# An antibody Fv against a Gracilimonas helix-turn-helix protein

Target, a helix-turn-helix domain-containing protein from Gracilimonas: MKYDAELLEATSIVIRRLREEKGFSQEELAAQSGLSRSMIDRTERRERLPSLDVFLKLAPALETKASAIVSLIEKELEKKEGD

Starting Fv, numbered sequentially along each chain: VH: QVQLQESGPGLVKPSETLSLTCTVSGGSISRDNQIYGWIRQPPGKGLEWIGSINLRGFTTYNPSLKSRVTISVDTSKNQFSLKMNSMTAADTAVYYCARTQYYSIYSSYGGGARAFAYWGQGTLVTVSS VL: QSALTQPPSVSGAPGQRVAISCTGSSADNGILGPIHWYQQLPRTAPKLLIYGGNKRPSGVPDRFSGSQSGTSASLVITGLQPEDEADYFCQSRDLYRLYYVFGTGTKVTVL

The two are predicted to dock like this:
Amino acid sequence: MKYDAELLEATSIVIRRLREEKGFSQEELAAQSGLSRSMIDRTERRERLPSLDVFLKLAPALETKASAIVSLIEKELEKKEGD
Amino acid sequence: QVQLQESGPGLVKPSETLSLTCTVSGGSISRDNQIYGWIRQPPGKGLEWIGSINLRGFTTYNPSLKSRVTISVDTSKNQFSLKMNSMTAADTAVYYCARTQYYSIYSSYGGGARAFAYWGQGTLVTVSS
Amino acid sequence: QSALTQPPSVSGAPGQRVAISCTGSSADNGILGPIHWYQQLPRTAPKLLIYGGNKRPSGVPDRFSGSQSGTSASLVITGLQPEDEADYFCQSRDLYRLYYVFGTGTKVTVL
Repeated sequence: MKYDAELLEATSIVIRRLREEKGFSQEELAAQSGLSRSMIDRTERRERLPSLDVFLKLAPALETKASAIVSLIEKELEKKEGD
Repeated sequence: QVQLQESGPGLVKPSETLSLTCTVSGGSISRDNQIYGWIRQPPGKGLEWIGSINLRGFTTYNPSLKSRVTISVDTSKNQFSLKMNSMTAADTAVYYCARTQYYSIYSSYGGGARAFAYWGQGTLVTVSS
Repeated sequence: QSALTQPPSVSGAPGQRVAISCTGSSADNGILGPIHWYQQLPRTAPKLLIYGGNKRPSGVPDRFSGSQSGTSASLVITGLQPEDEADYFCQSRDLYRLYYVFGTGTKVTVL
């Protein structure tokens, strides 16, 4: 199943931005979230969309809630539509 | 004990560039994964966040100041710096450097927050002809 | 510009209770992180007073307490003392643009 390219891009932008703001490498975020580095890298390279379970693990490591991450993704999608 | 100290000129002429440095002691920018910020306060007024930087050089800026502000970090000297172009009288303020502390404040899903727990004494910068 | 609004001043007599509100602006995309509070005594740097909405750092007396619901927060000082006369600032983070935002500030006067 293919994911929407805009959704993949918005998710990548949000996760990378939050990770970099926290000062984490992909390896450090993986360790902090209990996910593989490959999962984070593929998310940021727009190759995979995280499942709900993955968002629930990422959010605490990124010092936020999964619902906030989804809201940030929605805002990123709105920004692209306004262009 | 982490301590921060601002250094730089106290007087800047209009249209010139302010350059300030914050020296961190009792801690390490490269090892303490925190956020380092510049905050200013005009005399008798409130606090205004200027911008922040982390150990990897990731910067964020106040959108009203972004066009004329650059923040940099030198982890080998344990310092971070502020440059602000095109200074005017409205930029006269006490300039603070500050560092966050990470706190774990969320439940079983983890998480946390960073609050500015460490501040320099502040340095008054006057913009005057 | 500031997304966090506070009353300009509050006052109380020694021993009384004062409360300071901090209200986040919904016009600013509305995703604010935890609210922190700082005390600024005259001619000194701000000092962290409350973090994460309601937690006290070591050394802060328990007469200071905080609460947060959504983008709104309150700082309460019970048993007001003369040394509590200061400016108080709330602060949060815009999670979308990664900005730090200070509140407008409240001067507490002890009568």

All structures and binding effects described here were predicted; none was measured.

## VL CDR3 and the target helices

The first variant combined VL Arg93→Phe/Tyr96→Leu, and its predicted hold on the target was tighter. VL Arg93 had formed a salt bridge with target Glu21 but also sat near the like charge of target Lys22. Phenylalanine still lay against Glu21, presumably without that repulsion. VL Leu96 met target Leu72 and Lys75, as the tyrosine had. Neither swap could be credited alone, and both entered the working design.

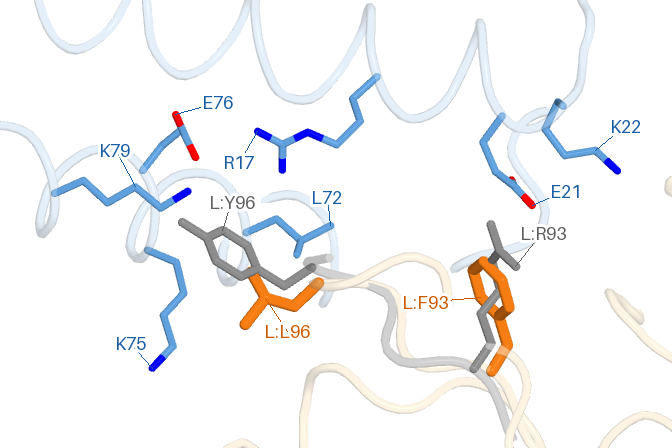
VL Arg93→Phe/Tyr96→Leu near target Glu21, Lys22, Leu72 and Lys75, with old side chains gray, new ones orange and target residues blue. In every panel, a dashed line is a polar contact in that particular model; some don't hold up in repeat predictions, and the text doesn't count them.

With VH Asn33→Leu/VL Leu98→Val, the modelled interaction was undermined. VH Leu33 touched target Phe24 and Glu28 but could not make asparagine's hydrogen bond to the target Gly23 backbone. The shorter VL Val98 lost target Arg17 and only grazed Glu21. Either loss could have mattered.

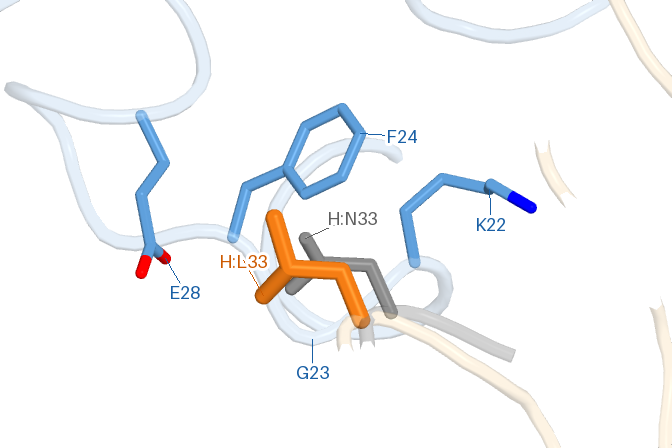
VH Asn33→Leu beside target Gly23, Phe24 and Glu28.

Predicted binding after VH Tyr103→Gln/Gly110→Phe/VL Leu95→Arg was far weaker, with no reliable placement of the Fv. Both VH residues had been peripheral, near target Glu63, whereas VL Leu95 had rested against target Thr64 and Leu72. A charge on that largely nonpolar patch was a plausible culprit, though so was bulk in place of a flexible glycine.

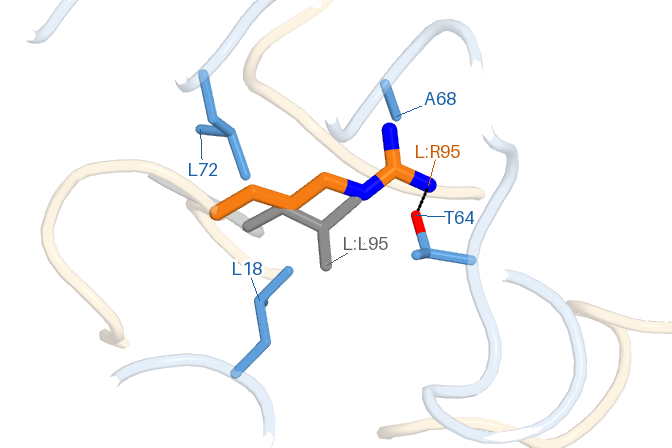
VL Leu95→Arg with target Leu18, Thr64, Ala68 and Leu72.

## The Gly23 turn and its neighbours

VH Arg56→His, on its own, loosened the predicted hold. Histidine still lay against target Gly23, but the hydrogen bond to its backbone and the salt bridge with target Glu28 were gone. Shorter and mostly uncharged, it apparently could not replace arginine's polar contacts.

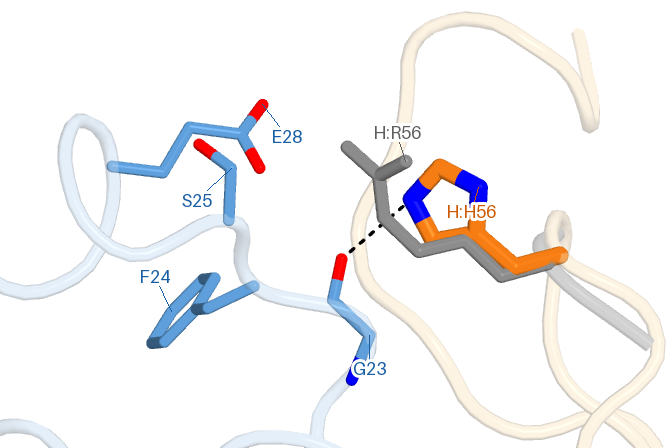
VH Arg56→His beside target Gly23, Ser25 and Glu28.

VH Tyr109→Gly/VL Asn29→Ser left the modelled interaction essentially undisturbed. The tyrosine had only brushed target Lys65, the asparagine had no lasting partner, and neither replacement engaged the target. There seemed little to lose, and the working design was kept.

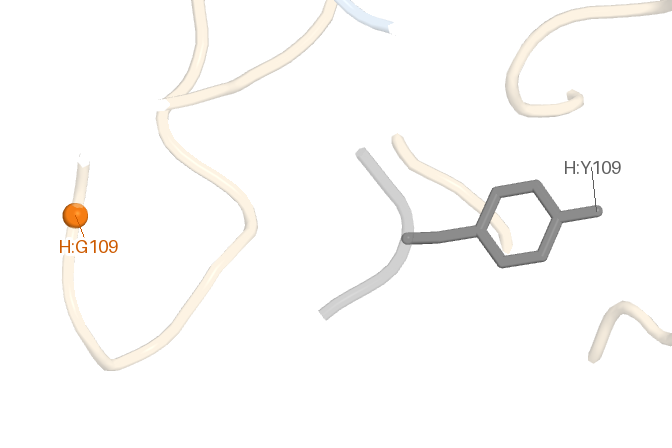
VH Tyr109→Gly, with the old binder overlaid on the new pose and no target residue close enough to draw.

After VH Leu55→Arg/Ile105→Val/VL Phe93→Leu, predicted binding was about the same. VH Arg55 gained a hydrogen bond to the target Gly23 backbone and a salt bridge with Glu28. Meanwhile VH Val105 lost faint contacts with target Gln32, Pro60 and Ala61, and VL Leu93 left target Glu21, only skimming Lys22. Gains and losses may have cancelled; none of these swaps was retained.

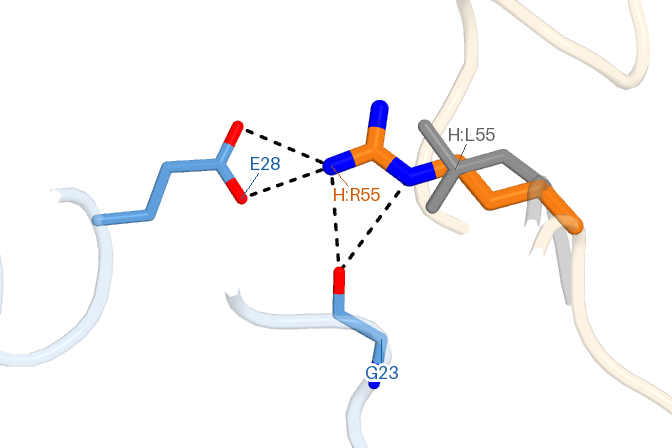
VH Leu55→Arg beside target Gly23 and Glu28.

## VH CDR3 and Glu63

The next swap was VH Arg114→Lys, and the predicted hold was looser. Arginine had paired with target Glu21 while hydrogen-bonding to the backbone of Leu62 and Glu63. Lysine lay against target Glu63 and formed a salt bridge there instead. Charge alone seemed insufficient, probably because an amine cannot span as many partners as a guanidinium group.

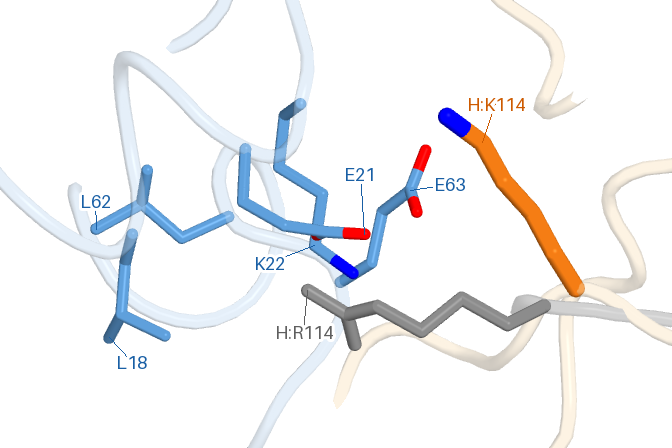
VH Arg114→Lys among target Glu21, Lys22, Leu62 and Glu63.

With VH Tyr102→Val/Ala113→Leu/VL Leu96→Ile, the modelled interaction was severely undermined, and no dependable complex emerged. VH Tyr102 had leaned on target Glu63, VH Ala113 had just reached it, and VL Leu96 had covered target Leu72 and Lys75. Losing the ring, crowding Glu63 or adding a β-branch could each have contributed.

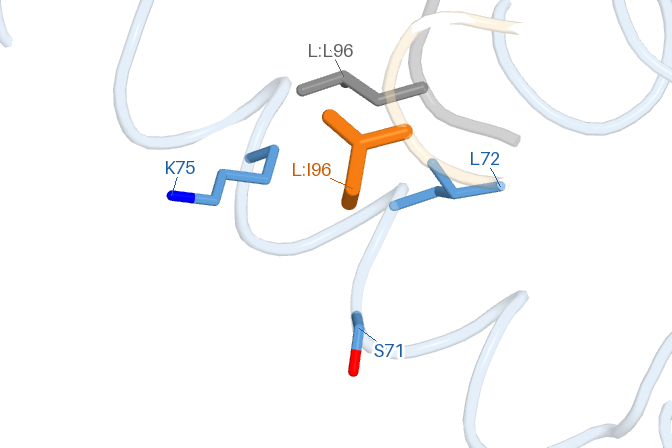
VL Leu96→Ile beside target Ser71, Leu72 and Lys75.

Predicted binding after VH Tyr109→Gly alone was about the same. Its glancing contact with target Lys65 disappeared, again suggesting that the ring contributed little. The swap was not kept.

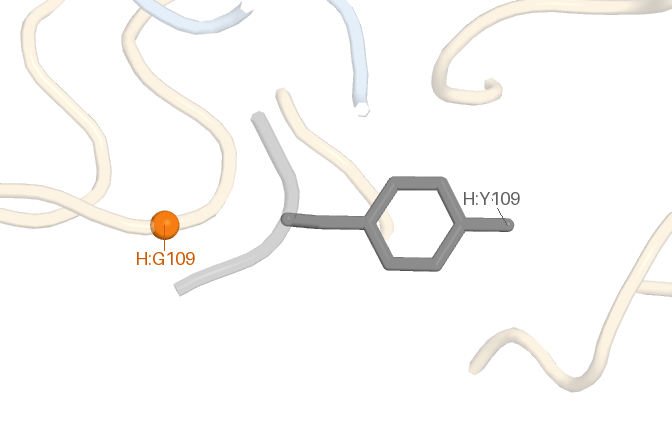
VH Tyr109→Gly, with the old binder superimposed on the new pose and no target residue within drawing range.

VH Ala113→Val tightened the predicted hold. Valine, like alanine, only grazed target Glu63, so its own contacts did not explain the gain. Elsewhere, VH Arg56 picked up target Ser25, VH Asn33 moved its hydrogen bond from the target Gly23 backbone to Lys22, and VH Arg114 lost its bridge to target Glu21. The branched side chain may have steadied the loop. This became the working design.

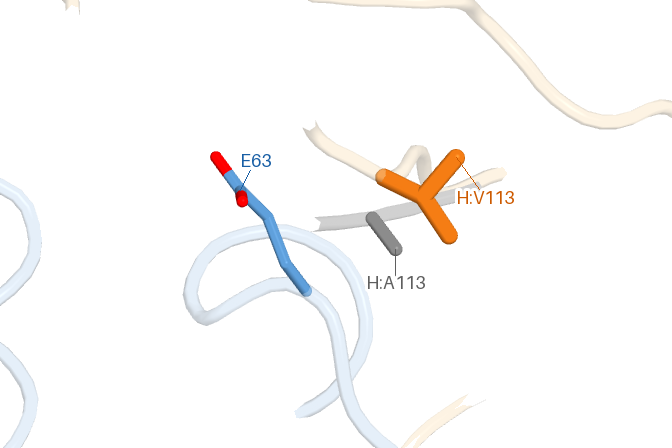
VH Ala113→Val beside target Glu63.

In this new background, VH Tyr109→Gly left the modelled interaction largely undisturbed. Only a marginal contact with target Pro60 was lost at that position, while VH Tyr102 traded target Glu63 for a hydrogen bond to Gln32. The tyrosine at VH 109 stayed, though it still looked dispensable.

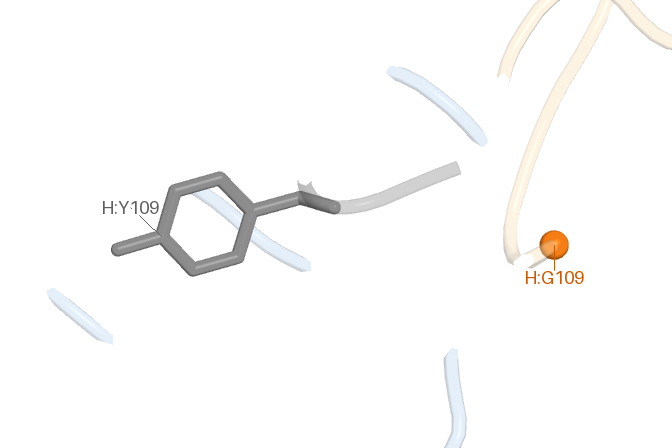
VH Tyr109→Gly, with the old binder laid over the new pose and no target residue near enough to show.

## The Glu21 and Leu72 patches and the VH loops

Predicted binding after VL Leu98→Ile was weaker. Both isomers lay against target Arg17 and Glu21, and VL Tyr100 even gained a hydrogen bond to Glu21, so the contacts gave no explanation. Since valine had also appeared here in a weaker variant, β-branching may have fitted poorly.

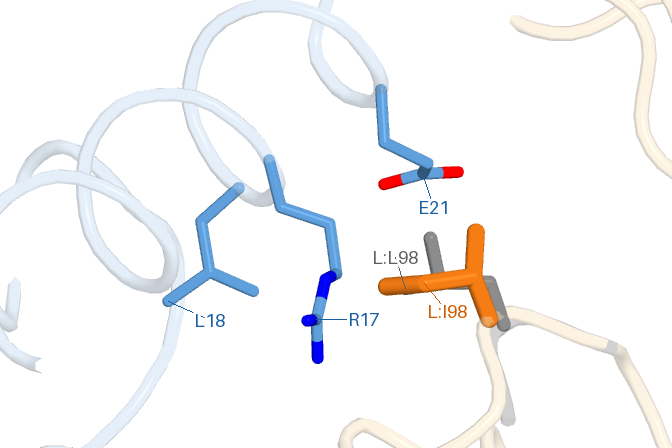
VL Leu98→Ile beside target Arg17, Leu18 and Glu21.

The pair VH Asp32→Ser/VL Leu95→Phe loosened the predicted hold. Neither residue at VH 32 had a stable target partner, while VL Phe95 kept target Thr64 but lost Leu72. The flat ring perhaps suited this patch less well than leucine, although an indirect effect of the serine remained possible.

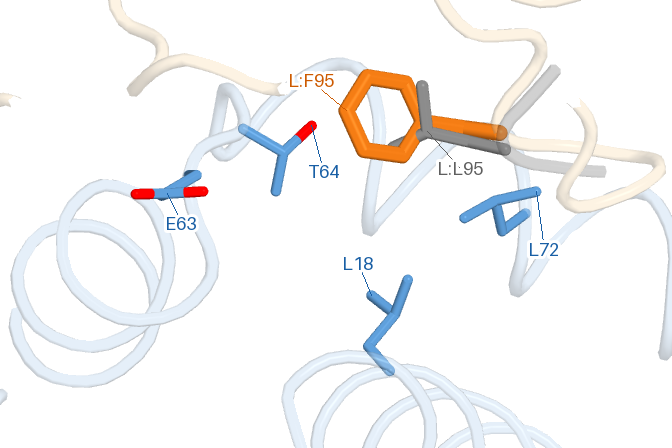
VL Leu95→Phe with target Leu18, Glu63, Thr64 and Leu72.

With VH Tyr109→Ile/Gly112→Ser/VL Leu96→Met, the modelled interaction was reinforced and the Fv shifted on the target. VH 109 moved from brushing target Pro60 to brushing Glu28 and Gln32. VH Gly112 had been loosely near target Pro60 and Glu63; the serine hydrogen-bonded through its own backbone to target Lys22. Flexible VL Met96 kept target Leu72 and Lys75.

In the shifted pose, VH Ile105 settled against target Pro60 and VH Tyr106 against Ser33, while VH Asn33 let go of target Lys22 and Gly23. Better seating of VH CDR3 may have explained the gain, but no swap was isolated. All three joined the working design.

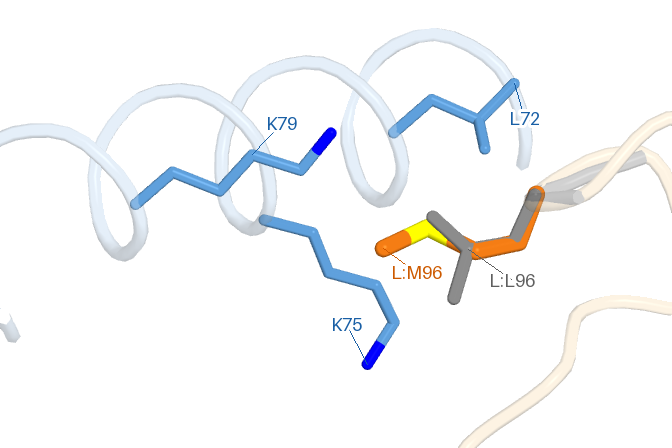
VL Leu96→Met beside target Leu72, Lys75 and Lys79.

Predicted binding after VH Thr60→Lys/VL Leu95→Lys/Leu98→Tyr was far weaker, and the Fv could not be placed convincingly. VH Thr60 had only edged target Glu21, but the VL leucines had covered target Thr64, Leu72, Arg17 and Glu21. A positive charge at VL 95 again accompanied a collapse, though the bulky tyrosine or the other lysine could have shared the blame.

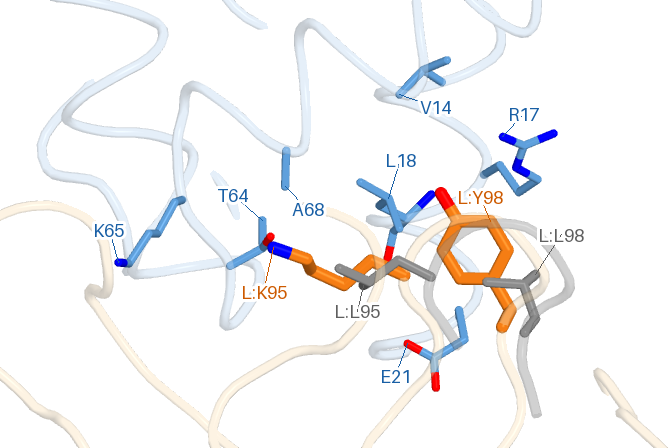
VL Leu95→Lys/Leu98→Tyr, overlaid on the earlier design's pose, with target Arg17, Leu18, Glu21 and Thr64.

## What this target wants

The best design carried VH Tyr109→Ile/Gly112→Ser/Ala113→Val and VL Arg93→Phe/Tyr96→Met. It was predicted to bind far better than the starting Fv, with a confidently modelled interface.

Final sequence: VH: QVQLQESGPGLVKPSETLSLTCTVSGGSISRDNQIYGWIRQPPGKGLEWIGSINLRGFTTYNPSLKSRVTISVDTSKNQFSLKMNSMTAADTAVYYCARTQYYSIYSSIGGSVRAFAYWGQGTLVTVSS VL: QSALTQPPSVSGAPGQRVAISCTGSSADNGILGPIHWYQQLPRTAPKLLIYGGNKRPSGVPDRFSGSQSGTSASLVITGLQPEDEADYFCQSFDLMRLYYVFGTGTKVTVL

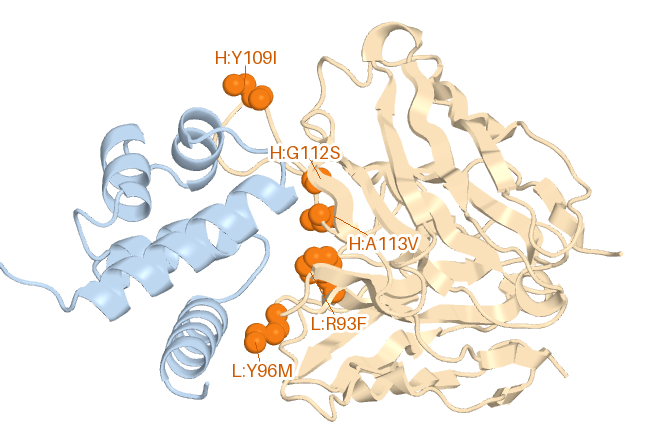
The final complex, with the target pale blue, the binder pale orange and side chains that differ from the start as orange spheres.

On the VH side, the predictions favored arginines able to combine a salt bridge with hydrogen bonds to the target backbone. In the final model, VH Arg56 engaged target Gly23 and Glu28, and VH Arg114 engaged target Glu21, Leu62 and Glu63. Histidine at 56 and lysine at 114 each fell short. Valine was preferred to alanine at VH 113, while VH 109 tolerated losing its side chain. VH Asn54 and Phe58 at target Glu20, VH Tyr106 around target Ser33, and VL Ile31 along the target's Leu72 helix also carried the interface, but were never varied.

In VL CDR3, the predictions favored uncharged, hydrophobic side chains, even against charged target residues: Phe93 on target Glu21, Leu95 on Thr64 and Leu72, Met96 on Leu72 and Lys75, and Leu98 on Arg17 and Glu21. They argued against isoleucine at VL 98 and, less firmly because those swaps came in combinations, against valine or tyrosine there and a positive charge or aromatic ring at VL 95.